Designing a minibinder against a Campylobacter DUF3037 protein

The binder covers a patch of helix, flanking loops and a little strand on a DUF3037 domain-containing protein from Campylobacter. This surface mixes aromatic and aliphatic side chains with polar and charged ones.

Target sequence: MELAKYKVIHWYMDKLSLEFLNIGVVAFSDTAFKFELIGDDLIKKMSSASFINKKILTYTVNYINSLLSRVSSEKELEQALSKEYFDNFRFGQTQLFRAFDGLDTELNELFYRYVYYKFGAKRDKPQSVNKEHIKEAVRELADRDFRNSIKVKKRDGFDFSLIIKDKEYPSILGSIENKEDISRAFSRQLEIPNFSGIYGITTPELRITNKTAMFKDALLKVGYDPIQFANENQIYDSLEKLLGVA

Starting design, 74 residues: DYTAEEAFKIFLKAFEKDDDVEVDAEILDDGRYEFRFKLKNGRITELTFSSFEQLKEFMEPNHDEFLDWYFEEN

Backbone model:
């Protein structure tokens, strides 16, 4: 595991509207600097889907590629960005992450999550939410990275329970935007006095809206801790925080 | 290799052959270069460069596309 950072690259269609598209990702650590930008296939899809001239987007991507190809570290990136200010695109906030499978593998995952997935490339029927994948990731992380501190066990009516410092946290996985998931969580906790449990948010990107804020507040009031469980990095961060609190 | 006026003209000409877009451009009072692209569906997209140097740096990685209609001897 290597500690790393990433930035998402935003292209702004209108500099005043704050409307943007994700066109690439930069990932870097003390030892490596990597980036990935949209290629010809995605440029065509984004241009069609977002009513952007293909040539404009191509020129922008080529420019960013040239810029990033001359950068090999976080320091050089910051220097390049301080010299060049463009209203048309910006690098997002630096995010910390753990490169569990190496920087190249994690960059590909970040690119899929922020860029490829968000543009909804044509695909077959949507697959159901993969709770079993998330459950397995939680189990693997608990066994591998939190050995003897966090245990996962089965709990009827819940997706699992986390055992942290001998305290049990019944846990449900669900979307923060799906009423059925929220309703299920409420029905389960009603049968447990002084309930204290976990709502693992499986929504890939957390957006704060009035609706999602209301759902999170409601979950908190009934004893759930609503925490992010949509990918391996979020699960790790959440387990680490839970261990520090418990 | 380009003067400011040449770069501005070359950038504009790159879109004259593009039937899908109309380009309207100006140099603003503060020296910025603003290009507005009107697409066939009526949508307008803007590119703004803060200086001639920024415009040149944007154009350089796309050099081959700009050269096919800008050709001169020195």
């Amino acid at each position: 595991m290597e500690l790393a950072k990433y930035k998402v690259i935003h292209w702004y269609m209108d500099k005043l509207s704050l409307e943007f598209l994700n066109i690439g990702v930069v990932a870097f650590s003390d030892t490596a600097f990597k980036f990935e930008l949209i290629g010809d296939d995605l440029i065509k899809k984004m241009s069609s889907a977002s009513f952007i001239n293909k040539k404009i987007l191509t020129y922008t991507v080529n420019y960013i590629n040239s810029l990033l190809s001359r950068v090999s570290s976080e320091k050089e990136l910051e220097q390049a960005l301080s010299k060049e200010y463009f209203d048309n695109f910006r690098f997002g906030q630096t995010q910390l992450f753990r490169a569990f499978d190496g920087l190249d593998t994690e960059l590909n995952e970040l690119f899929y999550r922020y860029v490829y997935y968000k543009f909804g490339a044509k695909r077959d029927k949507p697959q159901s939410v993969n709770k079993e994948h998330i459950k397995e990731a939680v189990r693997e992380l608990a066994d591998r990275d939190f050995r003897n501190s966090i245990k996962v066990k089965k709990r009827d009516g819940f997706d699992f329970s986390l055992i942290i410092k001998d305290k049990e946290y019944p846990s449900i996985l669900g979307s923060i935007e799906n009423k059925e998931d929220i309703s299920r969580a409420f029905s389960r906790q009603l049968e447990i006095p002084n309930f204290s449990g976990i709502y693992g948010i499986t929504t890939p990107e957390l957006r704060i809206t009035n609706k999602t804020a209301m759902f999170k507040d409601a979950l908190l009031k009934v004893g759930y801790d609503p925490i992010q469980f949509a990918n391996e990095n979020q699960i790790y961060d959440s387990l680490e925080k839970l261990l520090g609190v418990a | 290799d380009y003067t400011a006026e040449e770069a501005f003209k070359i950038f504009l000409k790159a879109f004259e052959k593009d039937d899908d877009v109309e380009v309207d451009a100006e140099i603003l009072d503060d020296g910025r270069y603003e290009f507005r692209f009107k697409l066939k569906n009526g949508r307008i997209t803007e590119l703004t460069f803060s200086s001639f140097e920024q415009l040149k740096e944007f154009m350089e990685p796309n050099h081959d596309e700009f050269l096919d209609w800008y050709f001169e001897e020195n």

All structures and binding outcomes here are computed rather than measured. Every substitution is in the binder, and each variant is made from, and compared with, the working design: the best so far.

Would you regret ordering Leu47→Met with Phe58→Ser?

Result: Probably; predicted binding gets worse. Leu47, on the third strand, rests against target Ile56 and Asn88, while Phe58, in the second helix, lies on target Tyr59, Thr60 and Tyr63. The variant cannot be placed reliably. Serine is probably too small to replace the ring, though either substitution could be responsible.

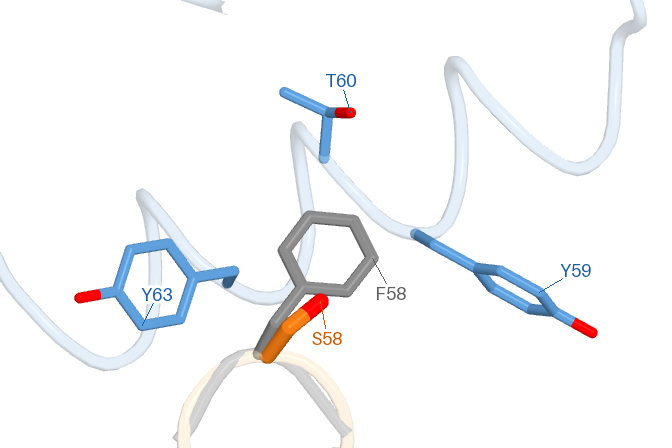
Phe58→Ser laid onto the earlier design's pose near target Tyr59, Thr60 and Tyr63, with the old side chain gray, the new one orange and target residues blue. Throughout, dashed lines are the polar contacts of just the one model drawn; only those that persist from model to model count as bonds in the text.

How does binding respond to Phe15→Tyr with Gln54→Asp?

Result: Predicted binding is impaired. Phe15, in the first helix, touches target Lys55, Ile56 and Tyr59. Gln54, in the second, meets target Tyr85 and Phe86 and hydrogen bonds to the former's backbone. No dependable pose emerges; an added hydroxyl or charge may suit these partly nonpolar surroundings poorly.

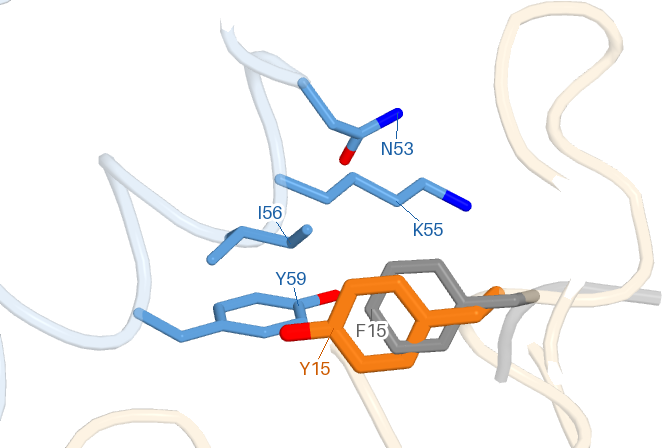
Phe15→Tyr with target Asn53, Lys55, Ile56 and Tyr59.

Would Leu47→Tyr with Pro61→Gln disrupt binding?

Result: Yes, severely, according to the prediction. Pro61, in the second helix, sits against target Asn62, Tyr63 and Ser66. Both replacements are larger and could crowd the interface, but the variant's position is too uncertain to tell.

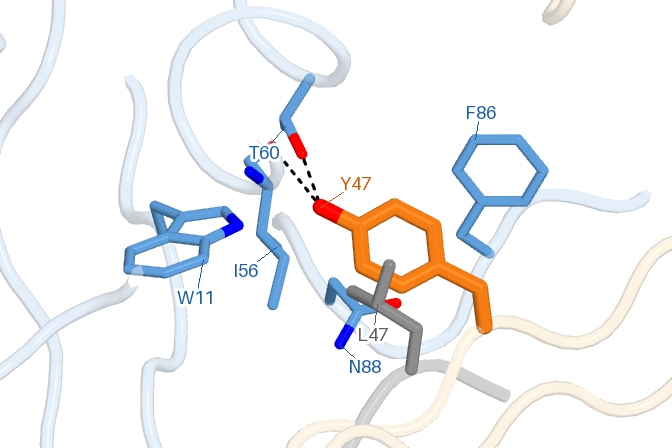
Leu47→Tyr with target Trp11, Ile56, Thr60, Phe86 and Asn88.

Does the Glu57→Arg variant lose affinity?

Result: No, predicted affinity is about the same. Glu57, in the second helix, only grazes target Tyr63, whereas arginine forms a salt bridge with target Glu84. Other contacts come and go, and binder Phe49 loses touch with target Phe86, perhaps offsetting the gain. The starting design remains the working design.

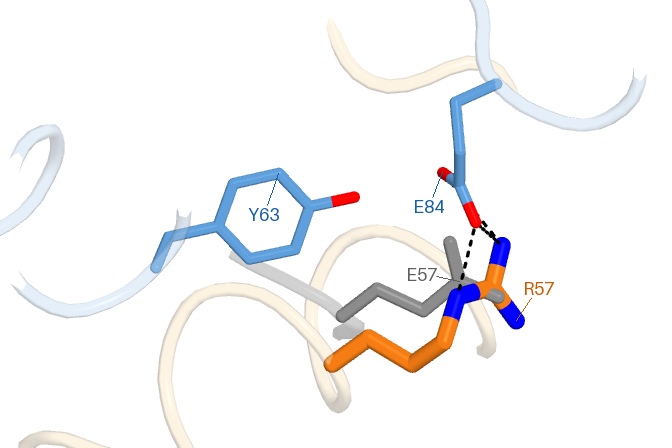
Glu57→Arg with target Tyr63 and Glu84.

Does Phe49→Asp leave binding intact?

Result: No, it is predicted to impair binding. Phe49, on the third strand, leans on target Phe86, and with aspartate there is no convincing pose. Trading an aromatic partner for a negative charge near target Asp87 is the likely cost.

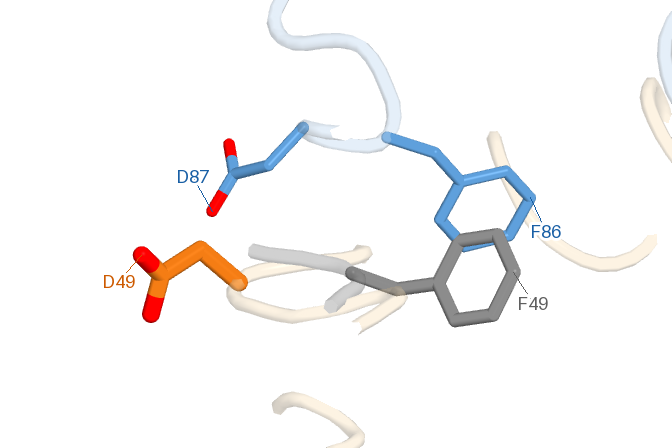
Phe49→Asp with target Phe86 and Asp87.

Would Asp18→Gly with Asn62→Pro bind less well than the working design?

Result: Yes, it is expected to bind far less well. Both are loop positions. Asp18 hydrogen bonds to target Asn53, and binder Asn62 to target Asn62 and the backbone of target Tyr59. The new pose is unresolved, but neither replacement can make side-chain hydrogen bonds, and both may reshape their loops.

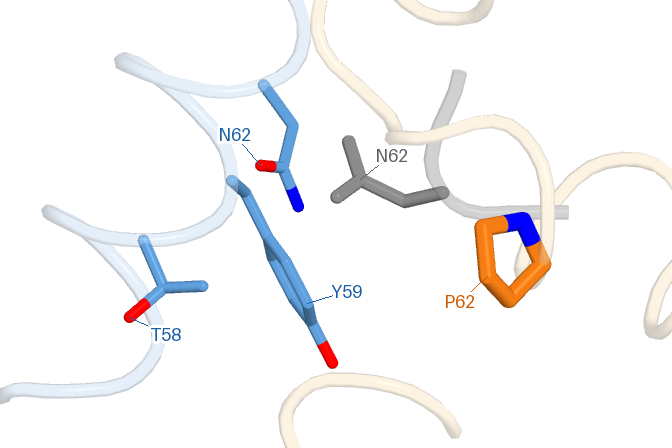
Asn62→Pro laid onto the earlier design's pose near target Thr58, Tyr59 and Asn62.

Would you regret ordering Phe15→Tyr with Arg32→Phe?

Result: Probably; computed binding weakens. Replacing Arg32, on the second strand, removes a positive charge near target Lys15, yet the variant finds no reliable placement. Both variants with Tyr15 fare worse, which casts suspicion on its hydroxyl without isolating it.

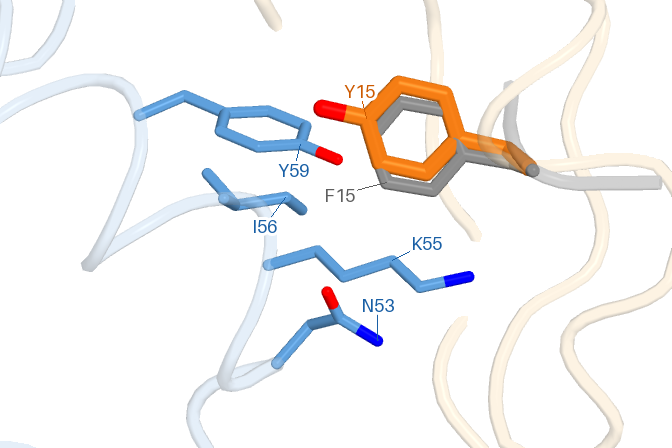
Phe15→Tyr with target Asn53, Lys55, Ile56 and Tyr59.

What do Gln54→Thr and Glu65→Asp together do to binding?

Result: Predicted binding improves. Thr54 gives up glutamine's hydrogen bond to target Tyr85 and only brushes target Glu84 and Phe86. Asp65, in the third helix, keeps glutamate's hydrogen bond and packing with target Tyr59. These contacts do not explain the gain. Both substitutions enter the working design.

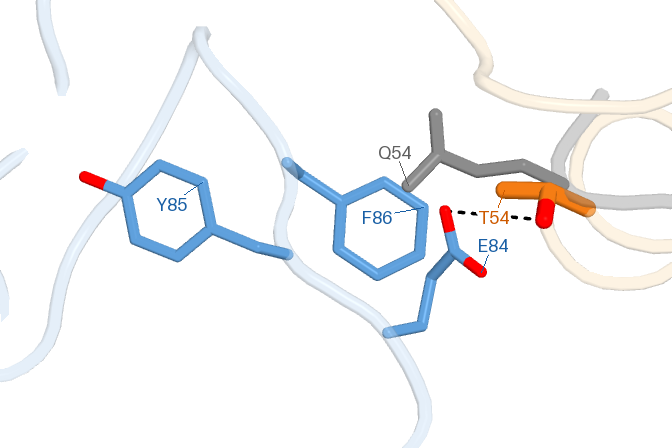
Gln54→Thr with target Glu84, Tyr85 and Phe86.

Would Glu46→Val with Phe58→Tyr disrupt binding?

Result: No, the pair enhances modelled binding. On the third strand, Val46 surrenders glutamate's salt bridge with target Lys15, but touches target Asp14 and makes backbone hydrogen bonds to target Met13 and Asn88. Nearby, binder Thr48 pairs its backbone with target Asp87. Tyr58 retains the ring's packing, reaches target Phe86, and hydrogen bonds to target Thr60 and the backbone of target Ile56. Valine's liking for strands and tyrosine's well-placed hydroxyl may both help. Both are carried forward.

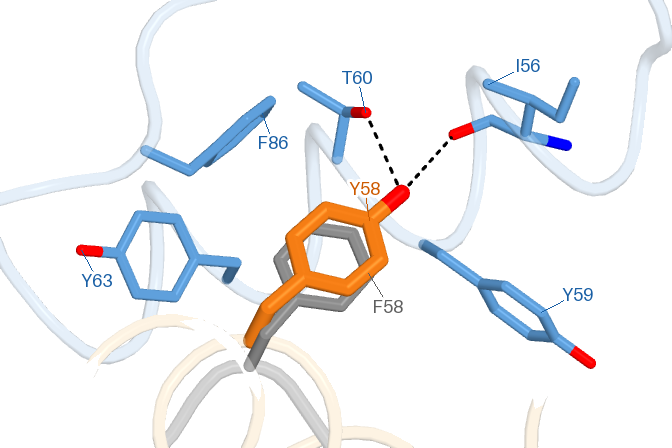
Phe58→Tyr with target Ile56, Tyr59, Thr60, Tyr63 and Phe86.

Does a variant with Tyr58→Phe and Asn62→Val lose affinity?

Result: Yes, predicted affinity falls sharply. No trustworthy pose remains, and both side chains lose their ability to hydrogen bond to the target helix. Since earlier designs tolerate Phe58, losing binder Asn62 may be the larger problem.

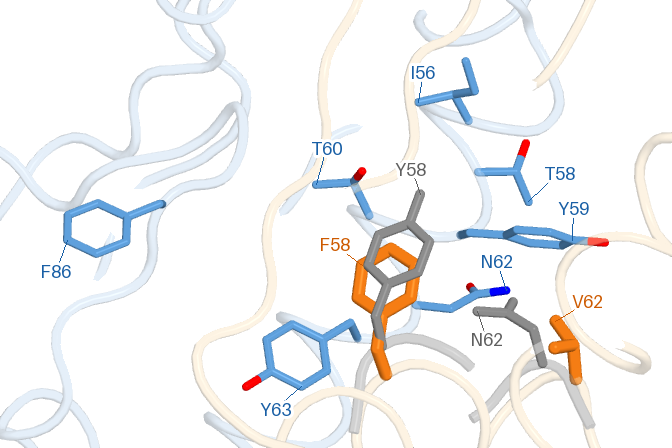
Tyr58→Phe and Asn62→Val with target Ile56, Thr58, Tyr59, Thr60, Asn62, Tyr63 and Phe86.

Does Ala14→His leave binding intact?

Result: Yes, and the prediction improves. Ala14, in the first helix, offers a backbone hydrogen bond to target Lys55. Histidine instead lies against target Tyr59 and hydrogen bonds to it, a plausible benefit of a polar ring. Binder Asp18 also gains a salt bridge with target Lys55, and binder Val21 meets target Asn53. His14 joins the working design.

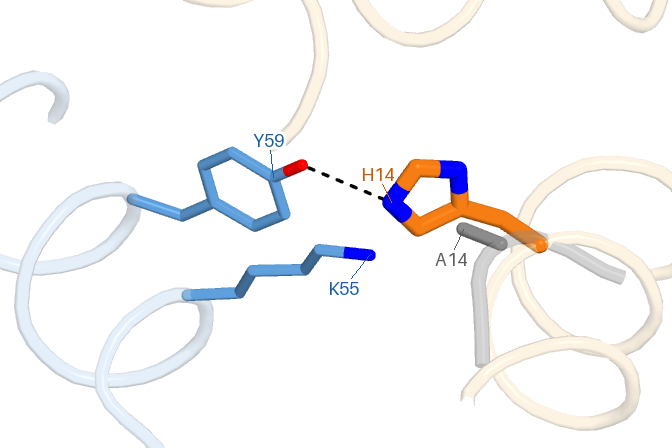
Ala14→His with target Lys55 and Tyr59.

Would Asp18→Met with Leu47→Tyr bind less well than the working design?

Result: Yes, less well in the prediction. Met18 still touches target Lys55 but cannot form the salt bridge. Tyr47 adds packing on target Trp11 and Phe86 and hydrogen bonds to target Trp11 and Thr60, while binder Phe15 and Val21 lose touch with target Lys55 and Asn53, respectively. The lost charge pair or the bulkier ring may outweigh the additions.

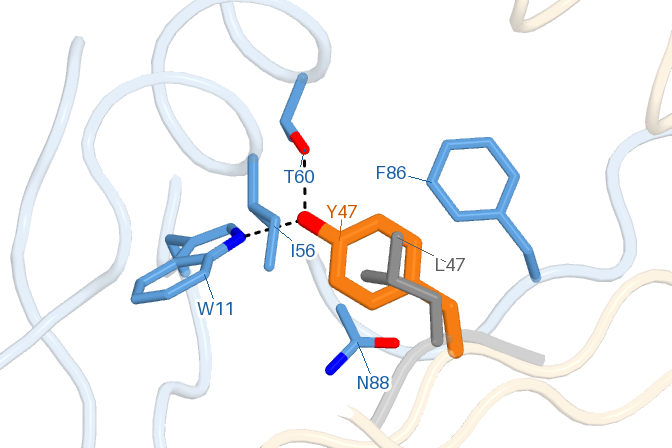
Leu47→Tyr with target Trp11, Ile56, Thr60, Phe86 and Asn88.

Would you regret ordering Tyr58→Ala with Asp65→Ala?

Result: Probably; predicted binding gets much worse. Both original side chains press on target Tyr59 and hydrogen bond to its helix. Methyl groups presumably cannot do that work, and the variant has no well-defined pose.

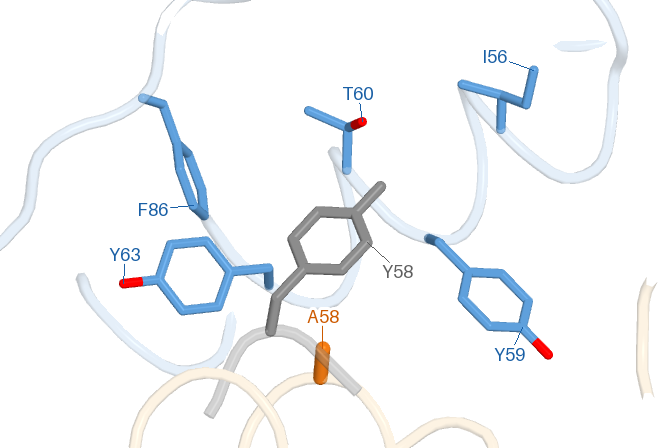
Tyr58→Ala with target Ile56, Tyr59, Thr60, Tyr63 and Phe86.

How does binding fare with Phe15→Asp and Thr48→Tyr?

Result: Computed binding is greatly impaired. Asp15 keeps contact with target Lys55 but leaves target Ile56 and Tyr59, and binder Asp18 loses its salt bridge. Tyr48, on the third strand, still touches target Asp87 and gains hydrogen bonds to target Lys15 and Asn88. Those gains probably cannot repay the lost hydrophobic packing, although the substitutions are not tested separately.

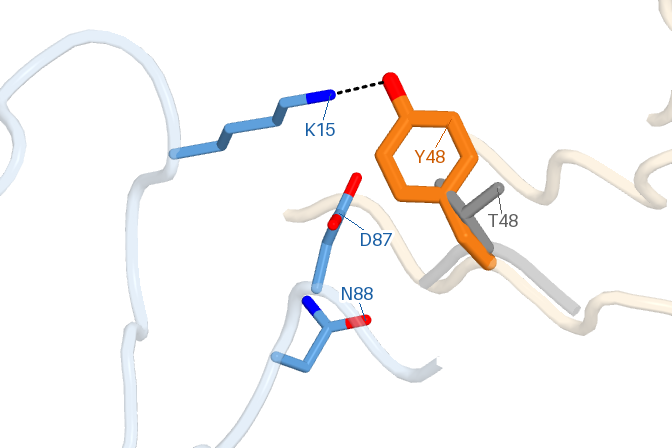
Thr48→Tyr with target Lys15, Asp87 and Asn88.

Would Pro61→Ala disrupt binding?

Result: No, it strengthens predicted binding. Of proline's partners, target Asn62, Tyr63 and Ser66, alanine keeps only Tyr63. Elsewhere, binder Leu47 shifts from target Asn88 to Phe86, and binder Ser50 and Ser51 hydrogen bond to target Asp87 and Glu84, respectively. A small, helix-friendly residue may let the binder settle better. Ala61 is kept.

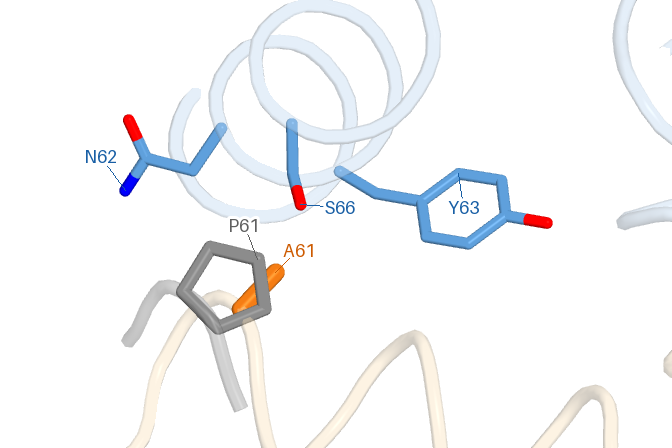
Pro61→Ala with target Asn62, Tyr63 and Ser66.

This variant is the best overall, combining Ala14→His, Glu46→Val, Gln54→Thr, Phe58→Tyr, Pro61→Ala and Glu65→Asp. It is predicted to bind far better than the start, with a confidently modelled interface.

Final design: DYTAEEAFKIFLKHFEKDDDVEVDAEILDDGRYEFRFKLKNGRITVLTFSSFETLKEYMEANHDDFLDWYFEEN

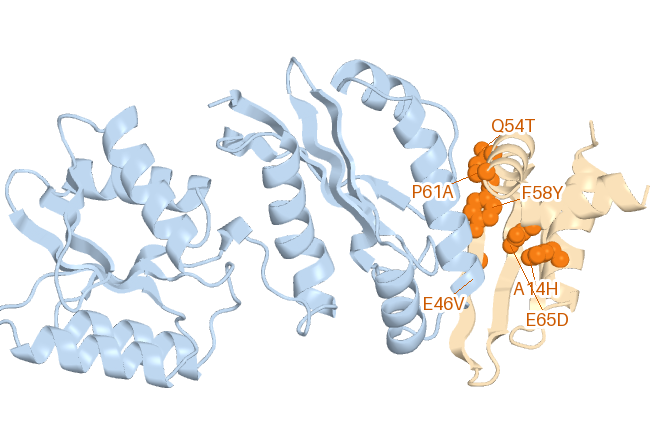
The final complex, with the target pale blue, the binder pale orange and side chains that differ from the start as orange spheres.

The predictions favor a binder that surrounds target Tyr59 and covers target Ile56 and Phe86. That calls for aromatic rings at binder positions 15, 49 and 58, with Leu47 alongside. They also favor polar partners for the target helix: His14, Tyr58, Asn62 and Asp65 supply hydrogen bonds, and Asp18 pairs with target Lys55. Val46 and Thr48 make backbone bonds to the target loops, while small Thr54 and Ala61 suit the second helix.

The predictions argue against charged or tiny replacements for the aromatic anchors, tyrosine at 15 or 47, and removing the polar groups at 18 or 62, though most of this evidence comes from paired substitutions. An extra salt bridge or hydrogen bond does not by itself ensure better predicted binding.